# Fitting a nanobody to an HTH cro/C1-type domain

The surface this nanobody covers is made of helices and adjoining loops, where nonpolar side chains lie among charged and polar ones. It belongs to the target, an HTH cro/C1-type domain-containing protein.

Target sequence: MIHCKLSSLMGDRKILKLSDVANATGINRNTLTSMYYDRAVRIELPVADKLCKFFNCSMNELFEYSDEENDTESA

Starting nanobody: EVQLVESGGGLVQAGGSLRLFCAASGFTSNDYSDAWLRQAPGKRREWVADINILGFPFYADSVKDRFTISRDNAKNTVSLQMNSLKPEDTAIYFCARGRPYRAAWRDLRDSDVDYWGQGTQVTVSS

Computed backbone of the complex, before any changes:
Amino acid sequence: MIHCKLSSLMGDRKILKLSDVANATGINRNTLTSMYYDRAVRIELPVADKLCKFFNCSMNELFEYSDEENDTESA
Amino acid sequence: EVQLVESGGGLVQAGGSLRLFCAASGFTSNDYSDAWLRQAPGKRREWVADINILGFPFYADSVKDRFTISRDNAKNTVSLQMNSLKPEDTAIYFCARGRPYRAAWRDLRDSDVDYWGQGTQVTVSS
């Protein structure tokens, strides 16, 4: 499973408002809201590029791949 | 040849102000994140402030509300306005420049920084 880490990045950089991210990046607010709550099912590469530029981060910091709960989860 | 040159350092009394400048020359684009870092005697270098490629500023807690980073792309300069200076702000201040796919400036490793300036001394007397 791929998780979006936007909320963690905002917390780490002390960015309290999605509107600050939207104004600086030009990304649609609804897109950022979906990413913030880890509900995005699709993302355009220019959106990922602008977020990496905004946060000075790699793609690995913006998205996390985890496969542990998808295959074996019952607990 | 690309180069970063700091200026504006000096001696100032506590409560005073200084403005540091970093002149960037020889660069063919402005697609960089720029930062100020400082190193006090006997201490590790620490991140002070950065301004990302989109122009958004970030500050260390110790300098927030006292320091302001700004960038003038037309003049190829980055500046740091330092107000309400304290003796603990005494350090060599370095201008640095890097690409945005690196780690955050506060998690600094020297190898993650593409370009360094030579540093300018700031001394705050009580």

Nothing here rests on measurement, as every structure and outcome is computed. Numbering runs sequentially along each chain, without an antibody scheme. Each variant edits the working design, meaning the best binder so far.

## Leucine 54 to tyrosine

The binder's Leu54, in CDR2, rests against target Thr25, Lys53 and Phe54. Is tyrosine predicted to improve on it?

Yes, and this variant becomes the working design. Tyr54 also reaches target Ala24 and Lys50. The ring's wider coverage probably outweighs a hydrogen bond lost between binder Arg106 and the backbone of target Asp12.

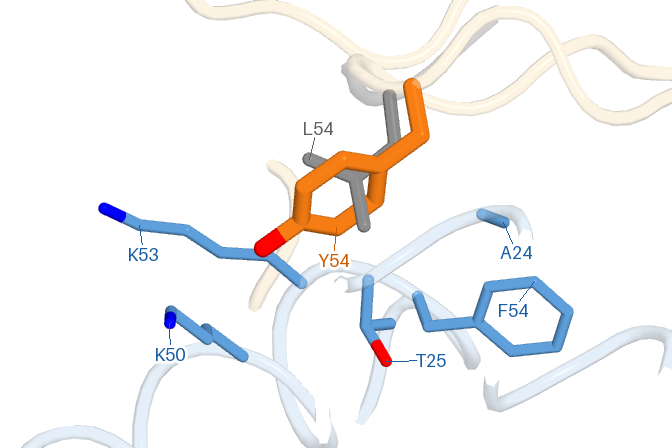
Leucine 54 to tyrosine, with the old side chain gray, the new one orange, and target Ala24, Thr25, Lys50, Lys53 and Phe54 blue. In every panel, a dashed line is a polar contact in that particular model; some don't hold up in repeat predictions, and the text doesn't count them.

## Phenylalanine 58 to asparagine, arginine 99 to asparagine

In CDR2, Phe58 lies against target Arg13, Ile15 and Phe54, while Arg99 in CDR3 has no steady partner. Would one expect this variant to bind less well?

Yes, weaker binding is predicted. Asn58 only grazes target Asn56, Asn99 stays unengaged, and binder Tyr54 and Pro100 lose target Lys50 and Lys53, respectively. The missing ring is the likelier cause, though the edits come together.

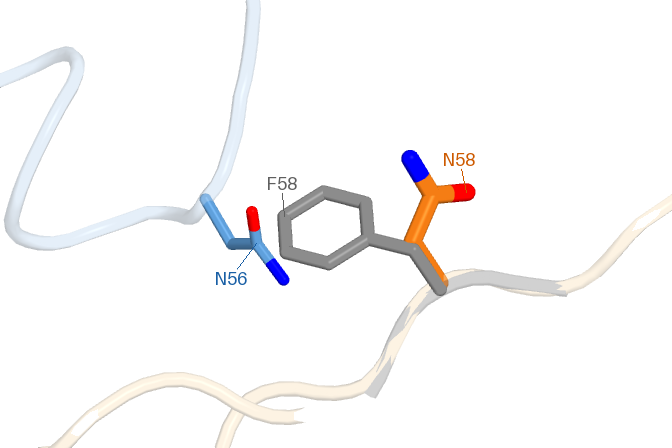
Phenylalanine 58 to asparagine near target Asn56, with the old binder overlaid on the new pose.

## Proline 100 to alanine, tyrosine 101 to histidine

In CDR3, Pro100 meets target Lys53, and Tyr101 brushes target Cys52, Cys57 and Ser58. What is the likely effect of these edits?

Likely no real change, so the working design stands. Both replacements keep the old contacts, which may explain the tie, although binder Arg106 regains its bond to target Asp12.

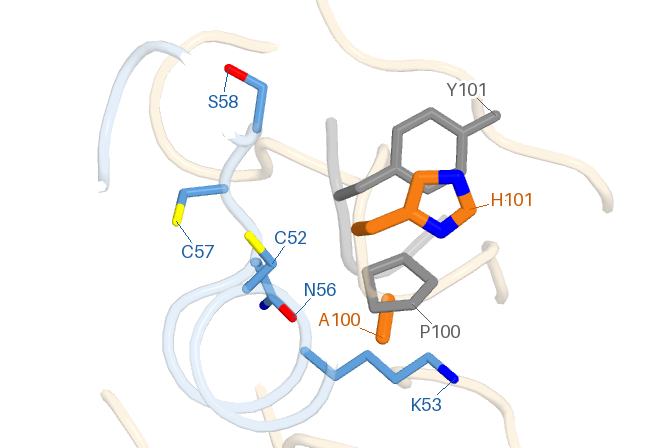
Proline 100 to alanine and tyrosine 101 to histidine beside target Cys52, Lys53, Cys57 and Ser58.

## Tyrosine 54 to aspartate, phenylalanine 58 to glutamine

Binder Tyr54 and Phe58 cover neighbouring patches that share target Phe54. Is replacing both likely to harm binding?

Yes, severely, and the prediction yields no reliable complex. Smaller polar groups probably cannot replace the rings' packing, and they are costly to remove from water.

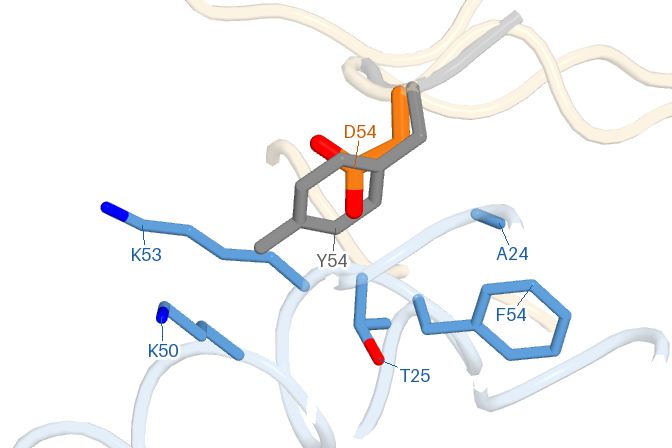
Tyrosine 54 to aspartate, overlaid on the earlier pose near target Thr25, Lys53 and Phe54.

## Aspartate 50 to glutamate, phenylalanine 56 to arginine

In CDR2, Asp50 has no consistent contact, while Phe56 touches target Ile15, Asp20 and Phe54. Are these edits likely to make the binder stickier?

No, likely far less sticky, with no dependable placement on the target. Arginine may suit this largely nonpolar patch poorly despite the nearby aspartate, but the longer Glu50 could contribute too.

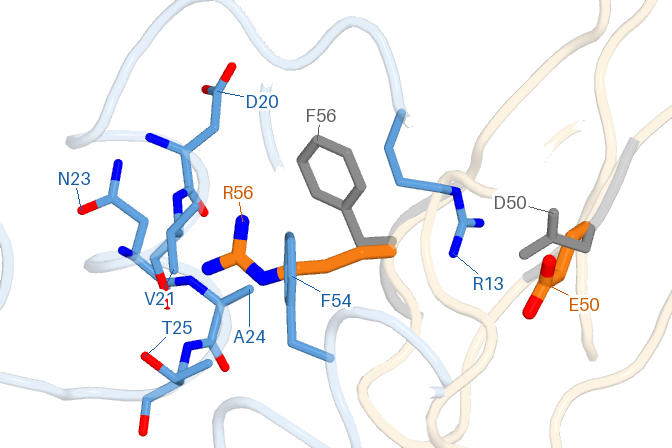
Aspartate 50 to glutamate and phenylalanine 56 to arginine, overlaid on the earlier pose near target Arg13, Asp20 and Phe54.

## Isoleucine 53 to glutamate, proline 100 to tyrosine

Ile53 in CDR2 and Pro100 in CDR3 both lean on target Lys53. How do these edits alter the interaction?

It is predicted to weaken greatly, leaving the binder's position uncertain. Glutamate might attract lysine's charged tip, but packing along its hydrocarbon stem may matter more. Tyrosine could also crowd the site.

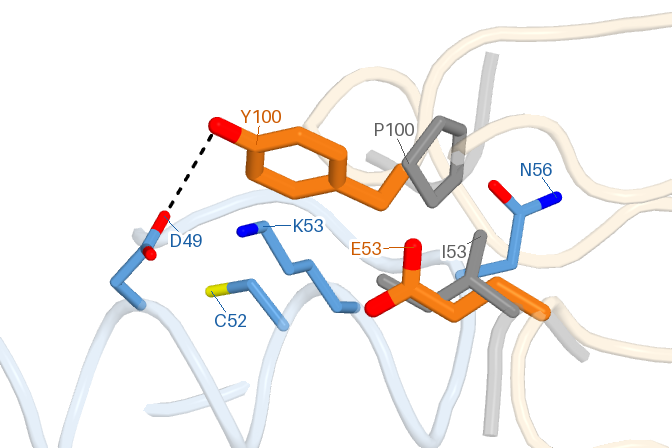
Isoleucine 53 to glutamate and proline 100 to tyrosine near target Asp49, Cys52, Lys53 and Asn56.

## Serine 33 to valine, aspartate 107 to asparagine

Ser33 in CDR1 just reaches target Asn56, and Asp107 in CDR3 makes no lasting contact. Is this variant predicted to be an improvement?

No, it is a step backward. Val33 sits more fully against target Asn56 and Asn107 remains unengaged, so the contacts do not explain the loss.

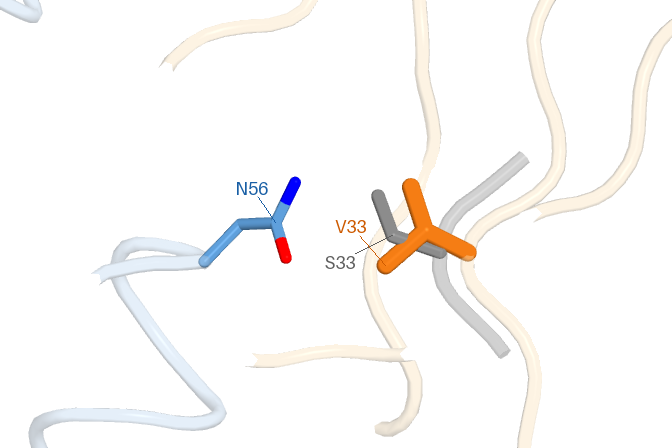
Serine 33 to valine beside target Asn56.

## Phenylalanine 58 to serine, arginine 102 to serine

Binder Phe58 covers target Arg13, Ile15 and Phe54, whereas Arg102 in CDR3 has no regular partner. Would one anticipate weaker binding with two serines?

Yes, much weaker binding is predicted, and no convincing arrangement emerges. Serine is probably too small and polar to fill the ring's place, though this pair cannot separate the two effects.

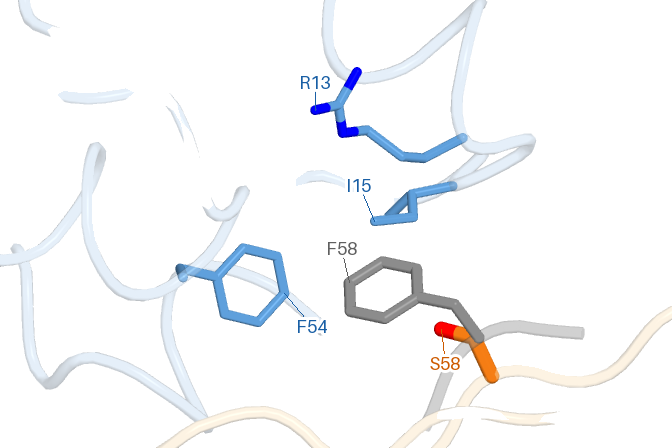
Phenylalanine 58 to serine with target Arg13, Ile15 and Phe54.

## Asparagine 52 to tyrosine, phenylalanine 58 to leucine

Asn52 in CDR2 touches target Phe54 and hydrogen-bonds to its backbone, and binder Phe58 meets the same residue. What is the likely effect of changing both?

Likely a large loss in binding, with the complex left unresolved. Bulky tyrosine may break the hydrogen bond, and leucine, though nonpolar, lacks a flat face. Either could be responsible.

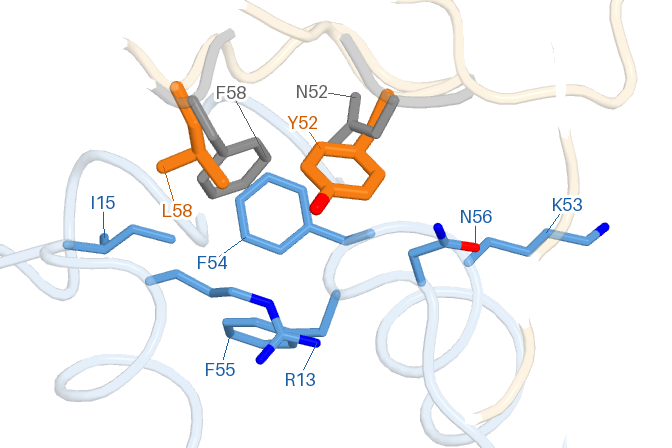
Asparagine 52 to tyrosine and phenylalanine 58 to leucine near target Arg13, Ile15 and Phe54.

## Arginine 102 to leucine

The binder's Arg102 has no firm hold on the target. Is leucine likely to be harmful here?

No, it is likely neutral, and the edit is not kept. Leu102 finds no partner either. This tolerance suggests that the double serine variant suffers mainly at position 58.

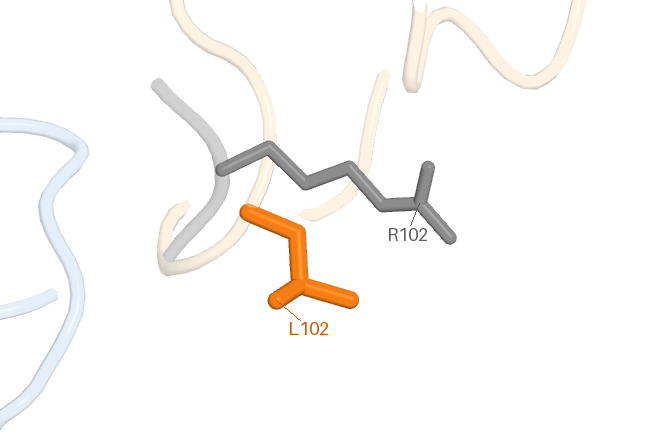
Arginine 102 to leucine, with no target residue close enough to draw.

## Glycine 98 to phenylalanine, alanine 104 to leucine

In CDR3, Gly98 makes no steady contact and Ala104 skims target Asn56. Are larger side chains likely to make the binder stickier?

Yes, it is predicted to be stickier, and both edits join the working design. Phe98 rests on target Asn56, and Leu104 on target Glu61. Binder Trp105 now meets target Asp12 and Arg13 and bonds backbone to backbone with target Asn56.

Binder Tyr54 loses target Lys50, but a close approach of like charges between binder Arg106 and target Arg13 also disappears. The gain may therefore reflect a better seating of the whole loop.

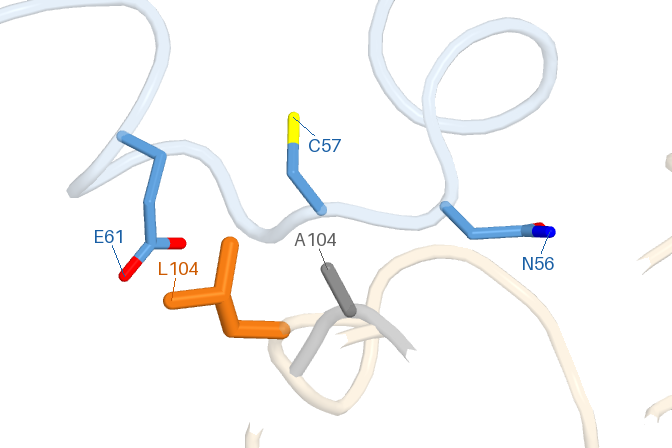
Alanine 104 to leucine with target Asn56, Cys57 and Glu61.

## Tyrosine 54 to tryptophan, phenylalanine 98 to tyrosine

Binder Tyr54 contacts target Ala24, Thr25, Lys53 and Phe54, while binder Phe98 contacts target Asn56. How do these edits alter the interaction?

Its predicted strength is about the same, and neither is kept. Trp54 reaches target Lys50 and hydrogen-bonds to the backbone of target Ala24, while Tyr98 bonds to target Asn56. These bonds may merely replace ones made with water.

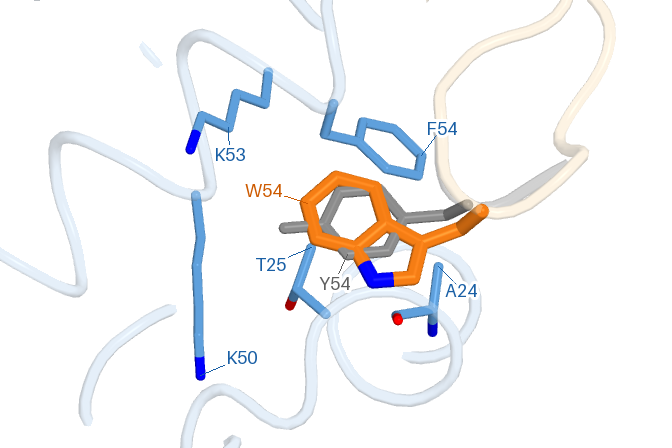
Tyrosine 54 to tryptophan with target Ala24, Thr25, Lys50, Lys53 and Phe54.

## Tyrosine 54 to phenylalanine, tyrosine 101 to tryptophan

Binder Tyr54 occupies the same patch, and binder Tyr101 now lies against target Lys53. Is this pair of edits predicted to improve on the working design?

Yes, by a wide margin, and both are carried forward. Binder Phe54 keeps the patch and adds target Lys50, while Trp101 forms a backbone-to-backbone hydrogen bond with target Ser58. The backbone of binder Pro100 bonds to target Asn56, and binder Trp105 trades its earlier backbone pairing for bonds to the backbones of target Phe55 and Asn56.

Binder Asp50 loses a bond to target Asn56, and binder Leu104 leaves target Glu61. The rearranged network plausibly fits better, but neither edit can take sole credit.

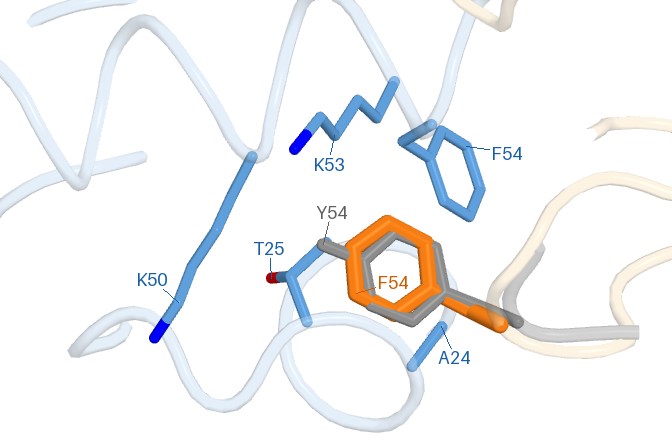
Tyrosine 54 to phenylalanine with target Ala24, Thr25, Lys50, Lys53 and Phe54.

## Phenylalanine 54 to histidine

The binder's Phe54 sits among target Ala24, Thr25, Lys50, Lys53 and Phe54. Would one expect histidine to bind less well?

Yes, far weaker binding is expected, and the binder cannot be placed reliably. This lone edit suggests that a smaller, more polar ring is inadequate here.

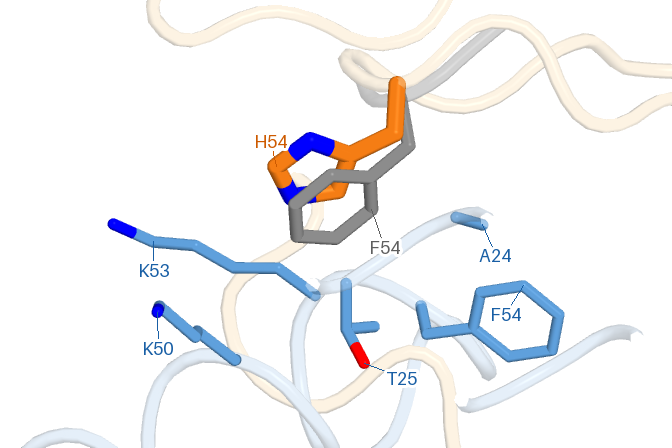
Phenylalanine 54 to histidine, overlaid on the earlier pose near target Ala24, Lys53 and Phe54.

## Phenylalanine 54 to aspartate, phenylalanine 58 to valine

Both binder rings touch target Phe54, and the first also meets target Lys50 and Lys53. What is the likely effect of exchanging them?

Likely a steep loss in binding, with no trustworthy complex. Any attraction between aspartate and the lysines apparently fails to repay the lost packing.

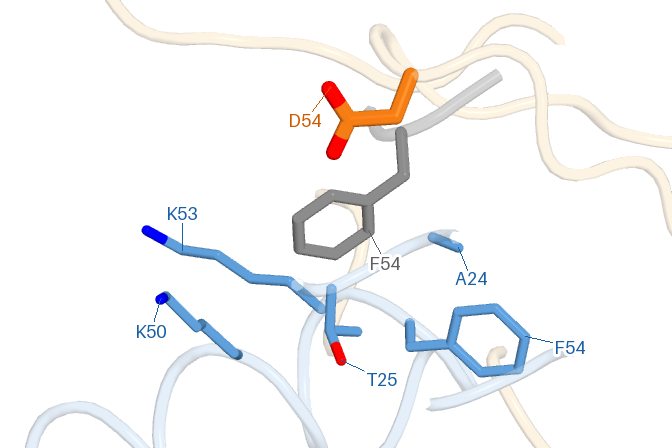
Phenylalanine 54 to aspartate, overlaid on the earlier pose near target Lys50, Lys53 and Phe54.

## Tryptophan 105 to tyrosine

Trp105 in CDR3 nestles against target Leu9, Asp12 and Arg13 and bonds to the backbones of target Phe55 and Asn56. Is tyrosine likely to be harmful?

Yes, it is predicted to be very harmful. Tyr105 touches target Glu61 instead, and binder Arg106 loses its salt bridges to target Asp12 and Glu61. Binder Pro100 shifts its bond from target Asn56 to Cys57, and binder Asp50 regains target Asn56. Tyrosine probably cannot match the indole's combination of breadth and hydrogen-bond geometry.

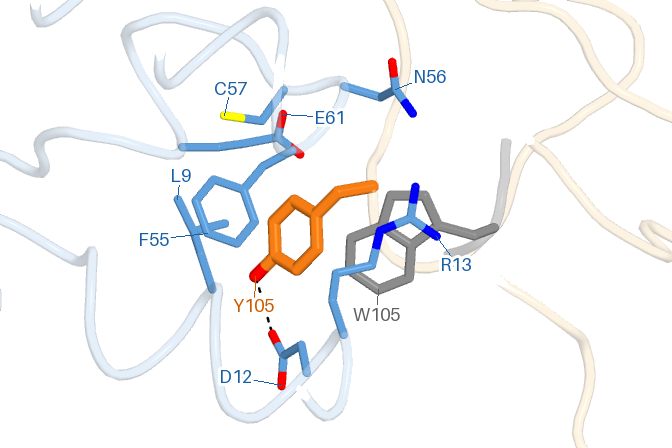
Tryptophan 105 to tyrosine near target Leu9, Asp12, Arg13 and Glu61, with the old binder overlaid on the new pose.

## Phenylalanine 58 to glutamine

Binder Phe58 still spans target Arg13, Ile15 and Phe54. Is glutamine likely to make the binder stickier?

No, likely much less sticky. Gln58 keeps only target Arg13, which loses its salt bridge with binder Asp50 and its contact with binder Trp105. Binder Pro100 again shifts its bond to target Cys57. The ring seems both to cover nonpolar surface and to position that arginine for other partners.

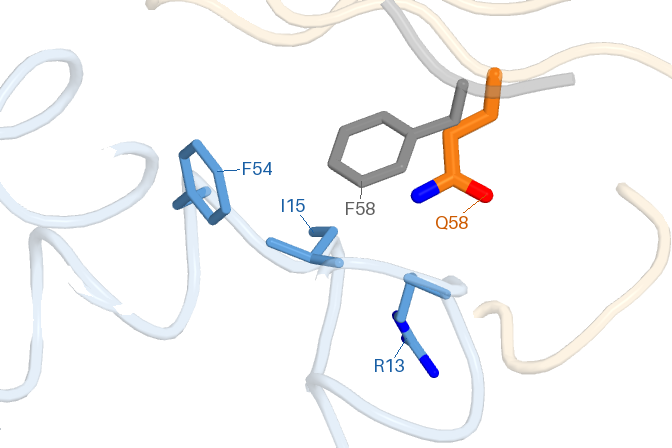
Phenylalanine 58 to glutamine with target Arg13, Ile15 and Phe54.

## Phenylalanine 58 to glutamate, arginine 102 to asparagine

Binder Phe58 holds those same contacts, while binder Arg102 now lightly touches target Asn56. How do these edits alter the interaction?

It is predicted to diminish sharply, with no well-defined binding mode. As with glutamine, losing the ring is the probable cause, even with a negative charge offered to target Arg13.

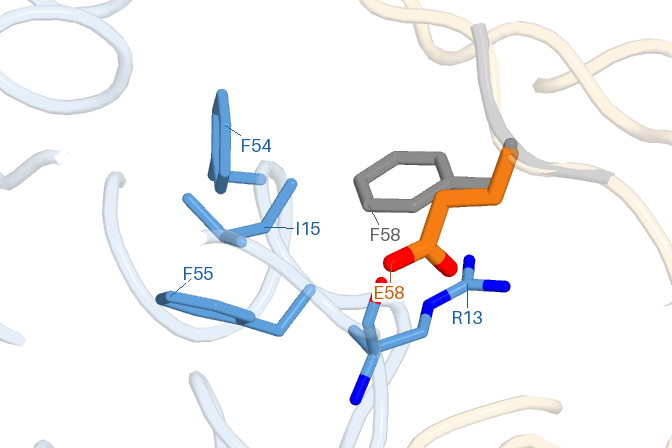
Phenylalanine 58 to glutamate, overlaid on the earlier pose near target Arg13, Ile15 and Phe54.

## What this target wants from a binder

The best design combines leucine 54 to phenylalanine, glycine 98 to phenylalanine, tyrosine 101 to tryptophan and alanine 104 to leucine. It is predicted to bind far better than the start, with a confidently modelled interface.

Its sequence: EVQLVESGGGLVQAGGSLRLFCAASGFTSNDYSDAWLRQAPGKRREWVADINIFGFPFYADSVKDRFTISRDNAKNTVSLQMNSLKPEDTAIYFCARFRPWRALWRDLRDSDVDYWGQGTQVTVSS

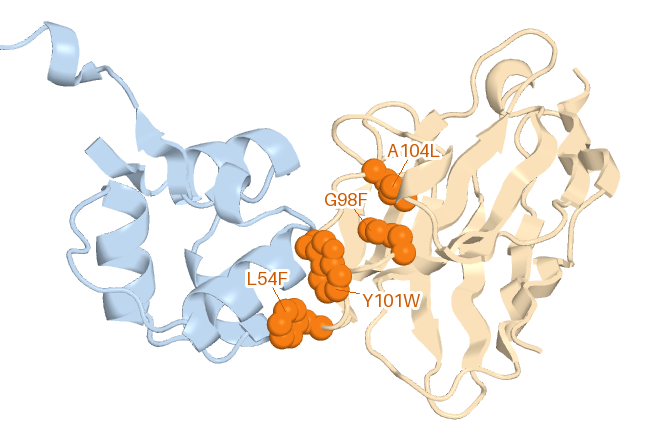
The final complex, with the target pale blue, the binder pale orange and side chains that differ from the start as orange spheres.

The predictions favor nonpolar rings in CDR2 gathered around target Phe54. Binder position 54 accepts phenylalanine, tyrosine or tryptophan, and position 58 does best with phenylalanine. Binder Asn52, Ile53 and Phe56 also appear worth keeping, though that evidence comes from paired edits.

In CDR3, the predictions favor tryptophan at 105 and hydrogen bonds along the target from Phe55 to Ser58. Large side chains at binder positions 98, 101 and 104 accompany the gains, while 102 tolerates leucine. Salt bridges from binder Asp50 to target Arg13, and from binder Arg106 to target Asp12 and Glu61, complete the modelled interface.

The edits to avoid are those that trade the rings at binder positions 54, 56 and 58 for small, polar or charged groups, even near an opposite charge, or that shrink Trp105 to tyrosine. An added contact alone does not ensure better predicted binding.